Side-chain substitutions in a minibinder against a DUF3455 protein

The target is a DUF3455 domain-containing protein from Pseudomonadota.

Target sequence: MNIRILSGAALVAVLSGCATATASFPPVSVPDALQAPAGHKLSLEVNGTGVQIYVCSPAKANPAQTEWAFKAPEATLTDAAGVVVGKHYAGPTWEGKDGSKVVGEVKAKHDDPAGKAIPWLLLSAKSASGDGVFSRVTFIQRLATEAGNAPADGCTAADLGKEARVPYKALYRFYVAS

Starting binder sequence: QQQLQQQYQKIVDGGNAAYQLKKLPKMEPNQKTFDIMLQFIVVLLQKKKKTGLTDEQKQVLKEALELYNKNRPEPQ

This is the structural model for those sequences.
């Protein structure tokens, strides 16, 4: 009479949970013109998800015409695990949940190679404040952008003063002095 | 919105747009002053189309356009 030992082999599969993956951002090839200067190191990477806000305005070159004029970003900043760490708005300003802030000034641009997204940027820190993740930032990159361009059809005189909120994504990198 | 547009229309019709524009910060662009300038421009352009502008209102429109274009945010 054969005694059946039930296979406890199913318990071995529980140990495969030891493969803990640390969330990380994909590698990005940064154009030379957008590199942070020597003497600065990467401090923080975040995803920006939200909108680029445009307002229908008289065209700068000819006020008898209309155009979508950039107004401000409005985005949520998340880490690689998707946890909210801050927000991005006019200035341009990046603000952490810790209350620290950095205000950027564009130094260089690189066109999106496919022509479908807003440009990649290098910014210097114009000001930084508070005690936290942004308080010592010296340079900022906007990379790997998705969408966010003004509506391609433009706007008309009937649209003057109206806003267009255009979804976008970007990878933001923040640098500090080494 | 239409209520905000009506407020700026009253300022323009009362001859006070030039005074309101002079009160704005002249040296530092900010989002609030940018929005105010655009509201005056929109109201004056609508008035120009509908009834025409006085010489004073033409000058206000010219000055508002100059300030607005000077203070446009760069993308990002």
């Amino acid at each position: 009479m054969n005694i059946r030992i039930l296979s406890g082999a199913a318990l071995v599969a529980v140990l495969s949970g030891c493969a803990t993956a640390t969330a990380s951002f994909p590698p990005v090839s940064v154009p030379d013109a957008l590199q942070a200067p020597a003497g600065h190191k990467l401090s923080l990477e975040v995803n920006g998800t939200g909108v680029q806000i445009y307002v229908c305005s008289p065209a700068k070159a000819n006020p008898a015409q209309t155009e979508w004029a950039f107004k401000a970003p409005e985005a949520t900043l998340t880490d690689a695990a998707g946890v909210v760490v801050g927000k991005h708005y006019a200035g341009p300003t990046w603000e952490g949940k810790d209350g620290s802030k950095v205000v950027g000034e564009v130094k260089a641009k690189h066109d999106d190679p496919a022509g479908k997204a807003i440009p990649w940027l290098l910014l210097s820190a114009k000001s930084a404040s508070g005690d936290g993740v942004f308080s010592r930032v010296t340079f900022i990159q906007r990379l790997a952008t998705e969408a966010g361009n003004a509506p391609a059809d433009g706007c008309t005189a009937a649209d003057l003063g109206k806003e267009a909120r255009v979804p976008y994504k970007a990878l933001y990198r923040f640098y500090v002095a080494s | 919105q239409q209520q905000l547009q009506q407020q700026y229309q009253k300022i323009v019709d009362g001859g006070n747009a030039a005074y309101q524009l002079k009160k704005l910060p002249k040296m530092e662009p900010n989002q609030k002053t940018f929005d105010i300038m655009l509201q005056f421009i929109v109201v004056l352009l609508q008035k120009k189309k509908k009834t025409g502008l006085t010489d004073e209102q033409k000058q206000v429109l010219k000055e508002a356009l100059e300030l607005y274009n000077k203070n446009r945010p760069e993308p990002q």

All structures and outcomes here are computed predictions, and none has been tested by experiment.

Problem 1. How does p.Val42Phe, in binder helix 3, compare with the starting design?

Solution. It ranks far lower, so the start remains the current lead. Val42 rests against target Leu160, whereas Phe42 meets target Val55 and Gly161. Binder Leu38 loses its packing against target Val55 and Ser57, suggesting that the ring disturbs its neighbour's fit.

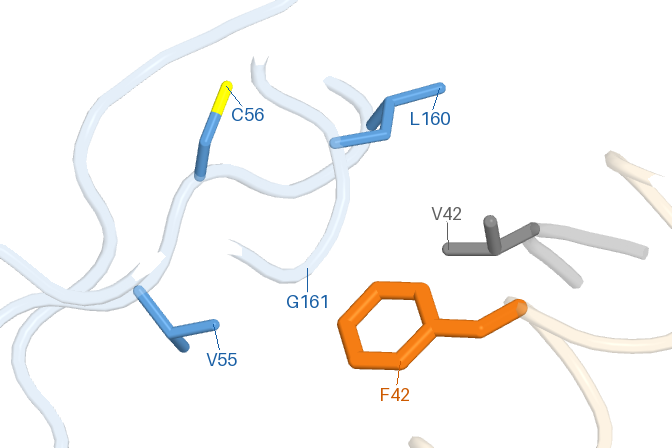
Binder p.Val42Phe, with the old side chain in gray, the new in orange, and target Val55, Cys56, Leu160 and Gly161 in blue. The close-ups each come from a single predicted structure, whose polar contacts are dashed; the discussion ignores those that don't recur across predictions.

Problem 2. What does p.Gln31Val + p.Gln76Phe do, in helix 3 and the terminal loop?

Solution. The pair is expected to enhance affinity and is carried forward. Val31, like Gln31, lies against target Lys71. Gln76 touches only target Pro73, while Phe76 adds packing with target Phe70 and Pro92 and a backbone hydrogen bond to target Gln52. This variant alone cannot show which substitution matters.

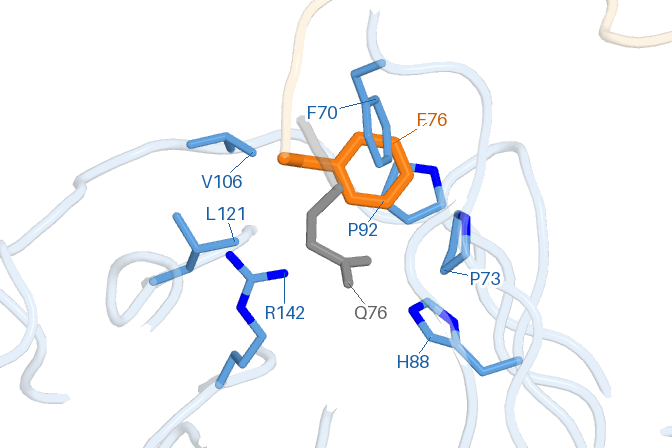
Binder p.Gln76Phe among target Phe70, Pro73, Pro92 and Arg142.

Problem 3. What happens with p.Phe76Gln, which restores the original last residue?

Solution. The rank is about the same, and the current lead keeps Phe76. Glutamine gives up target Pro73 but still meets target Phe70 and Pro92, with backbone hydrogen bonds to target Gln52 and Arg142. The ring seems dispensable, so the preceding gain may owe more to Val31.

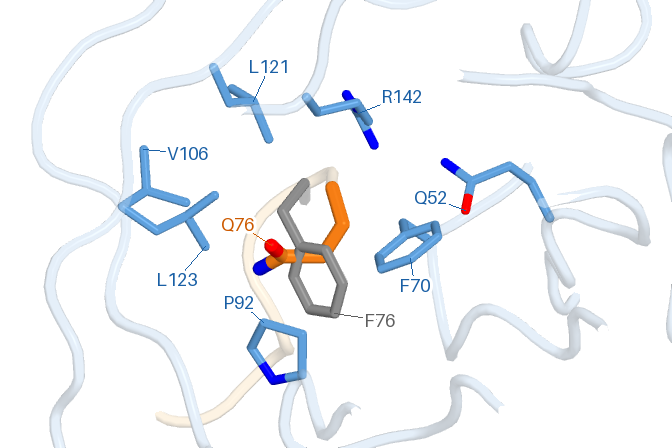
Binder p.Phe76Gln with target Gln52, Phe70, Pro92 and Arg142.

Problem 4. How does p.Leu38Thr, in helix 3, fare?

Solution. The predicted effect is negative, and Leu38 stays. Leucine covers target Val55, Ser57 and Gly161, while threonine only grazes the first two. The shorter, more polar side chain probably leaves this patch poorly covered.

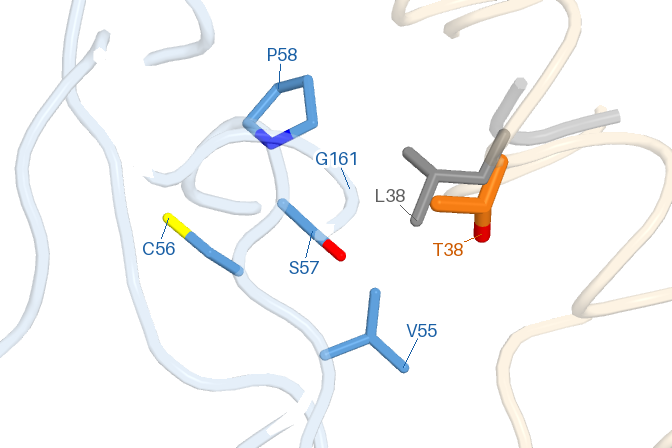
Binder p.Leu38Thr opposite target Val55, Ser57 and Gly161.

Problem 5. What is the effect of p.Phe34Met, one turn earlier in that helix?

Solution. The variant ranks higher and becomes the current lead. Neither the ring nor the flexible methionine touches the target consistently. Elsewhere, binder Pro73 gains contact with target Phe70, and binder Val31 eases away from target Lys71. These shifts do not clearly explain the gain.

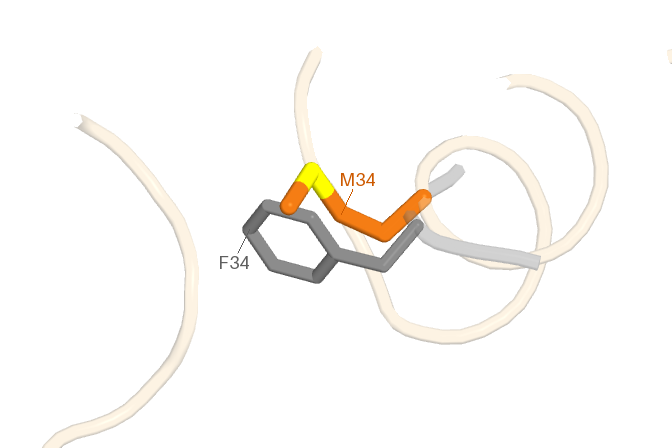
Binder p.Phe34Met, with no target residue near enough to draw.

Problem 6. Where does p.Val42Ile, in helix 3, rank?

Solution. It is roughly level with the current lead, which retains Val42. Both branched aliphatic side chains sit against target Leu160, and the extra carbon appears to add little.

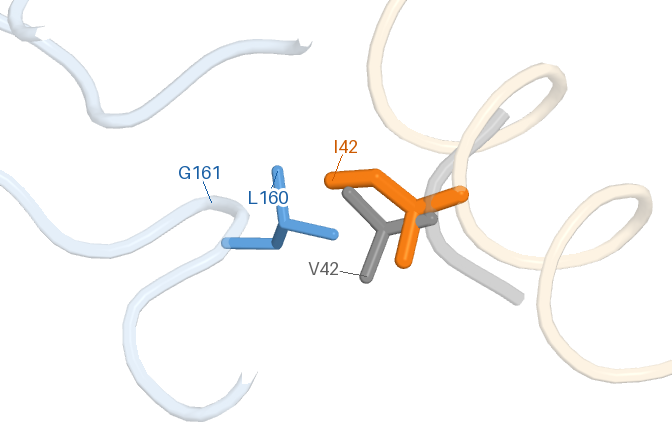
Binder p.Val42Ile beside target Leu160 and Gly161.

Problem 7. What follows from p.Val42Phe + p.Leu65Phe, in helices 3 and 4?

Solution. The pair is expected to reduce affinity greatly and is dropped. Phe42 touches target Gly161 as well as Leu160, and Phe65 keeps leucine's contacts with target Pro58 and Pro63. Binder Leu38 again loses target Ser57. Given its earlier result, Phe42 is the likelier cause, although the effect of Phe65 alone is unknown.

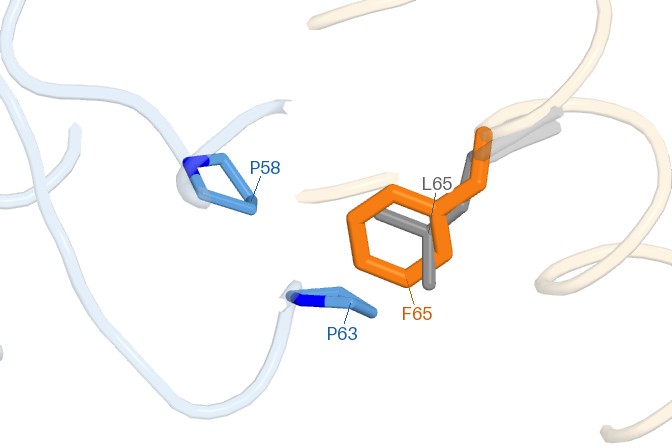
Binder p.Leu65Phe next to target Pro58 and Pro63.

Problem 8. How does p.Tyr68Trp, in helix 4, affect the design?

Solution. By the model, this variant is less likely to bind, so Tyr68 stays. Tyrosine both leans on target Ser57 and hydrogen-bonds to it. Tryptophan keeps only the packing, which suggests that the tyrosine hydroxyl contributes.

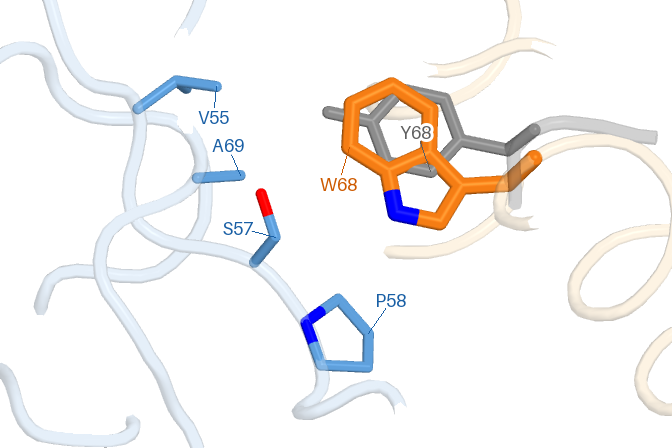
Binder p.Tyr68Trp with target Val55, Ser57, Pro58 and Ala69.

Problem 9. What does p.Tyr19Lys do in helix 2?

Solution. The predicted effect is about neutral, and the substitution is not kept. Neither residue has a lasting contact with the target, which may be why trading a ring for a charge matters so little.

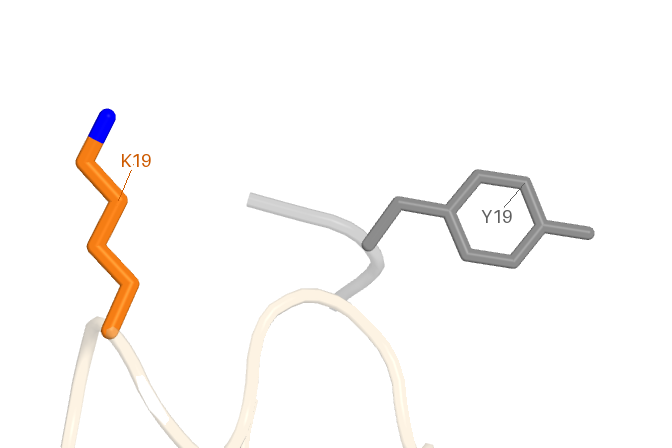
Binder p.Tyr19Lys, with the old binder overlaid on the new pose and no target residue in drawing range.

Problem 10. How does p.Tyr68Ser, in helix 4, compare with the current lead?

Solution. It ranks far lower and is set aside. Both the packing and the hydrogen bond with target Ser57 disappear. Serine also has a hydroxyl, but apparently lacks the reach that tyrosine's ring provides.

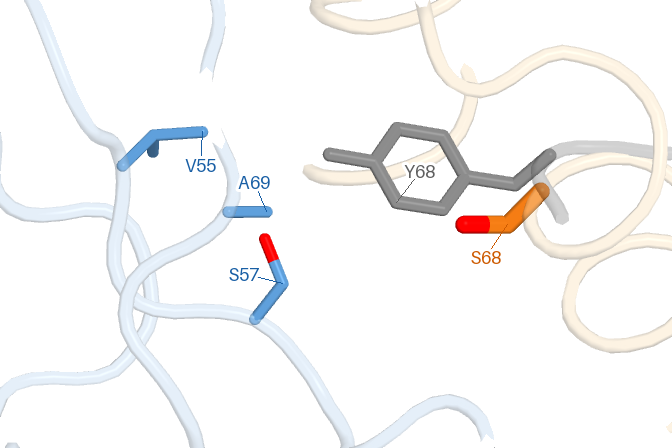
Binder p.Tyr68Ser with target Val55, Ser57 and Ala69.

Problem 11. What is predicted for p.Leu38Ile + p.Tyr68Leu, in helices 3 and 4?

Solution. By the model, the variant is much less likely to bind, and the current lead stands. Leu38 and Tyr68 normally converge on target Ser57, with Leu38 also covering target Val55. The variant cannot be placed reliably on the target, so its contacts are unknown. Losing the hydroxyl at 68 and moving the branch point at 38 could both contribute.

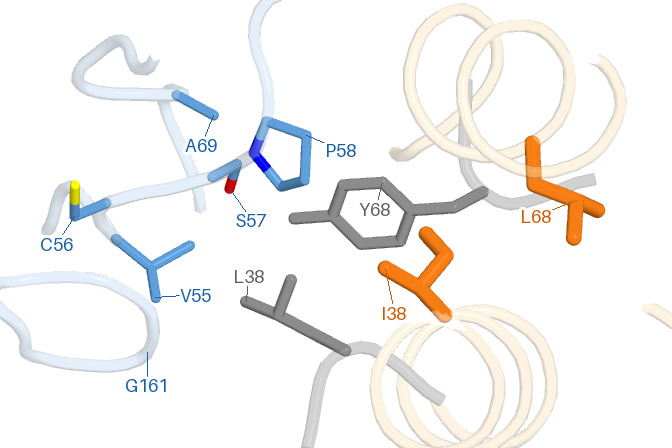
Binder p.Leu38Ile + p.Tyr68Leu, overlaid on the earlier design's pose, near target Val55, Ser57 and Gly161.

Problem 12. How does p.Val31Leu, in helix 3, fare?

Solution. Predicted affinity is essentially unchanged, and Val31 stays. Valine only brushes target Lys71 and Ala90, whereas leucine settles against both and against target Ala72. Meanwhile binder Pro73 loses target Phe70. More contact at one position need not improve the whole design.

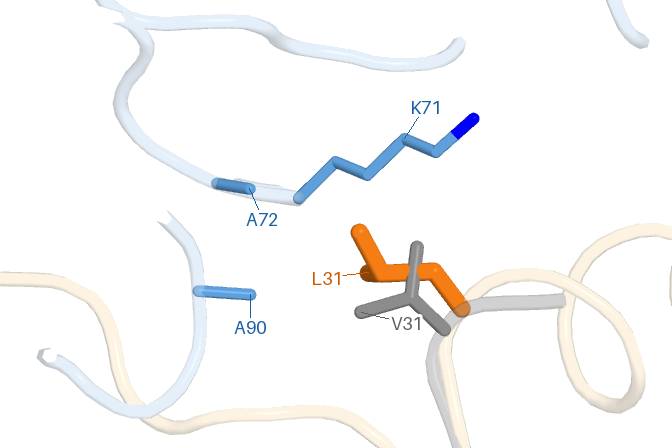
Binder p.Val31Leu beside target Lys71, Ala72 and Ala90.

Problem 13. What happens with p.Asp35Trp + p.Tyr68Met, in helices 3 and 4?

Solution. The predicted effect is strongly negative, and neither substitution is kept. In the current lead, Asp35 forms a salt bridge with target Lys71, and Tyr68 a hydrogen bond with target Ser57. The replacements lack the charge and hydroxyl involved. Either loss may matter, but the modelled complex is too uncertain to read new contacts from.

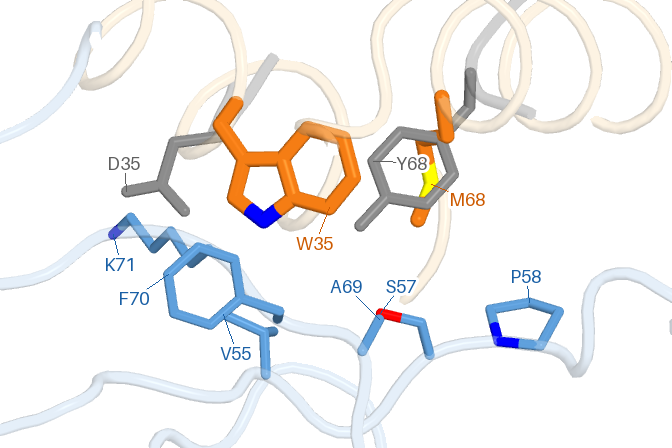
Binder p.Asp35Trp + p.Tyr68Met with target Val55, Ser57, Phe70 and Lys71.

Problem 14. What is the effect of p.Pro25Arg, in helix 2?

Solution. It is expected to enhance affinity, and this variant becomes the current lead. Neither residue makes a stable target contact, though binder Leu38 picks up target Gly161. Proline lacks the backbone amide hydrogen used in helical bonding, so replacing it may help the fold, but the contacts do not establish the cause.

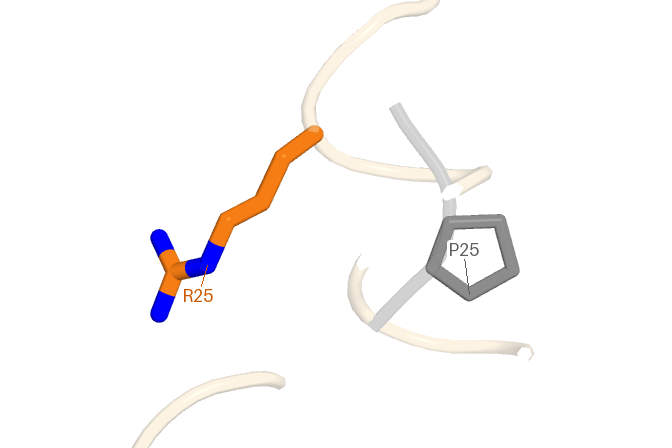
Binder p.Pro25Arg, with the old binder superposed on the new pose and no target residue close enough to show.

Problem 15. Where does p.Leu38Phe + p.Pro75Lys, in helix 3 and the terminal loop, rank?

Solution. It ranks far lower and is discarded. Phe38 touches the same target residues as leucine, but binder Val42 loses its packing with target Leu160, as does binder Tyr68 with target Ser57. Lys75 keeps the backbone hydrogen bond to target Lys109 but loses proline's contact with target Phe70. Crowding at 38, lost packing at 75, or both may outweigh the new contacts of binder Phe76 with target His88, Trp94 and Val106.

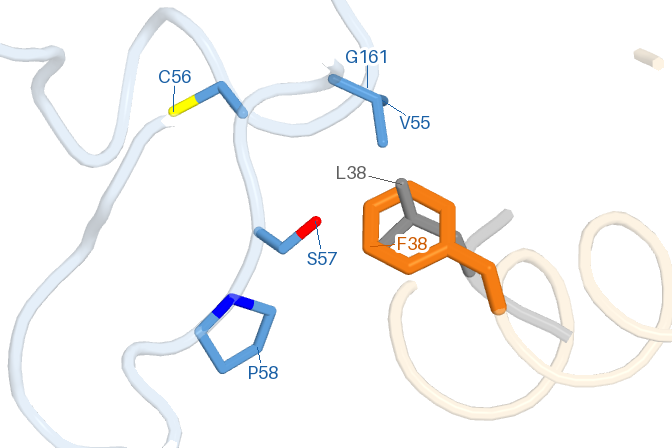
Binder p.Leu38Phe opposite target Val55, Ser57 and Gly161.

Problem 16. What does p.Asn69Phe + p.Phe76Ser do, in helix 4 and the terminal loop?

Solution. The pair is expected to reduce affinity and is not adopted. Asn69 touches target Lys60, and Phe69 also reaches target Pro58, Ala59 and Pro63. Ser76 retains the backbone hydrogen bonds and target Pro92 but gives up target Phe70 and Pro73. Binder Tyr68 also loses its hydrogen bond to target Ser57, a plausible cost that cannot be assigned to either substitution alone.

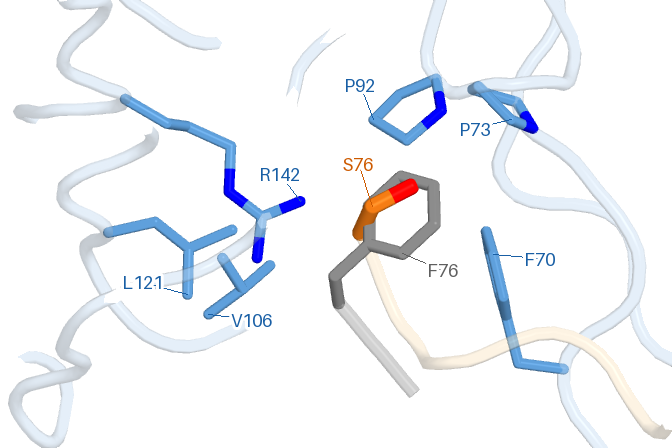
Binder p.Phe76Ser among target Phe70, Pro73, Pro92 and Arg142.

The best design overall carries p.Pro25Arg + p.Gln31Val + p.Phe34Met + p.Gln76Phe. It ranks far higher than the start, and its interface is predicted with confidence.

Final binder sequence: QQQLQQQYQKIVDGGNAAYQLKKLRKMEPNVKTMDIMLQFIVVLLQKKKKTGLTDEQKQVLKEALELYNKNRPEPF

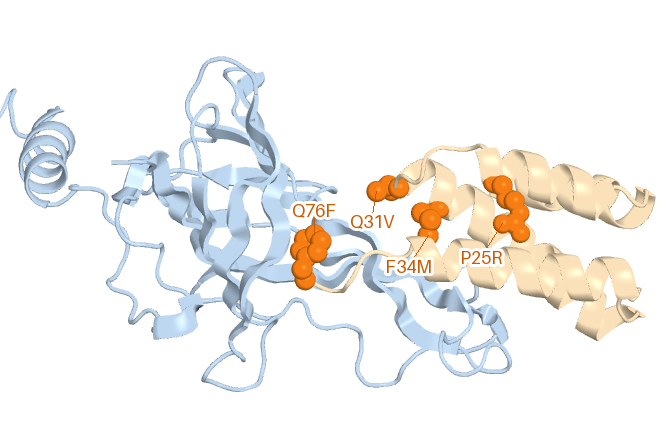
The final complex, with the target in pale blue, the binder in pale orange and side chains that differ from the start as orange spheres.

The predictions favor a binder that fits closely around the target strand bearing Val55 and Ser57. This calls for leucine at binder position 38, tyrosine at 68 to pack and hydrogen-bond, and valine or isoleucine at 42 against target Leu160. The final model also pairs binder Asp35 with target Lys71, binder Arg72 with target Glu67, and binder Leu65 with target Pro58 and Pro63, although no variant tests these alone.

In the binder's terminal loop, Pro73 and Pro75 lie against target Phe70, while position 76 makes backbone hydrogen bonds with either phenylalanine or glutamine in place. Valine and leucine serve about equally at binder position 31, and Met34 and Arg25 are favored without steady target contact. The predictions argue against phenylalanine at 42, threonine at 38 and every tested variant that replaces Tyr68, and they suggest caution with added bulk that disturbs the contacts of these three residues.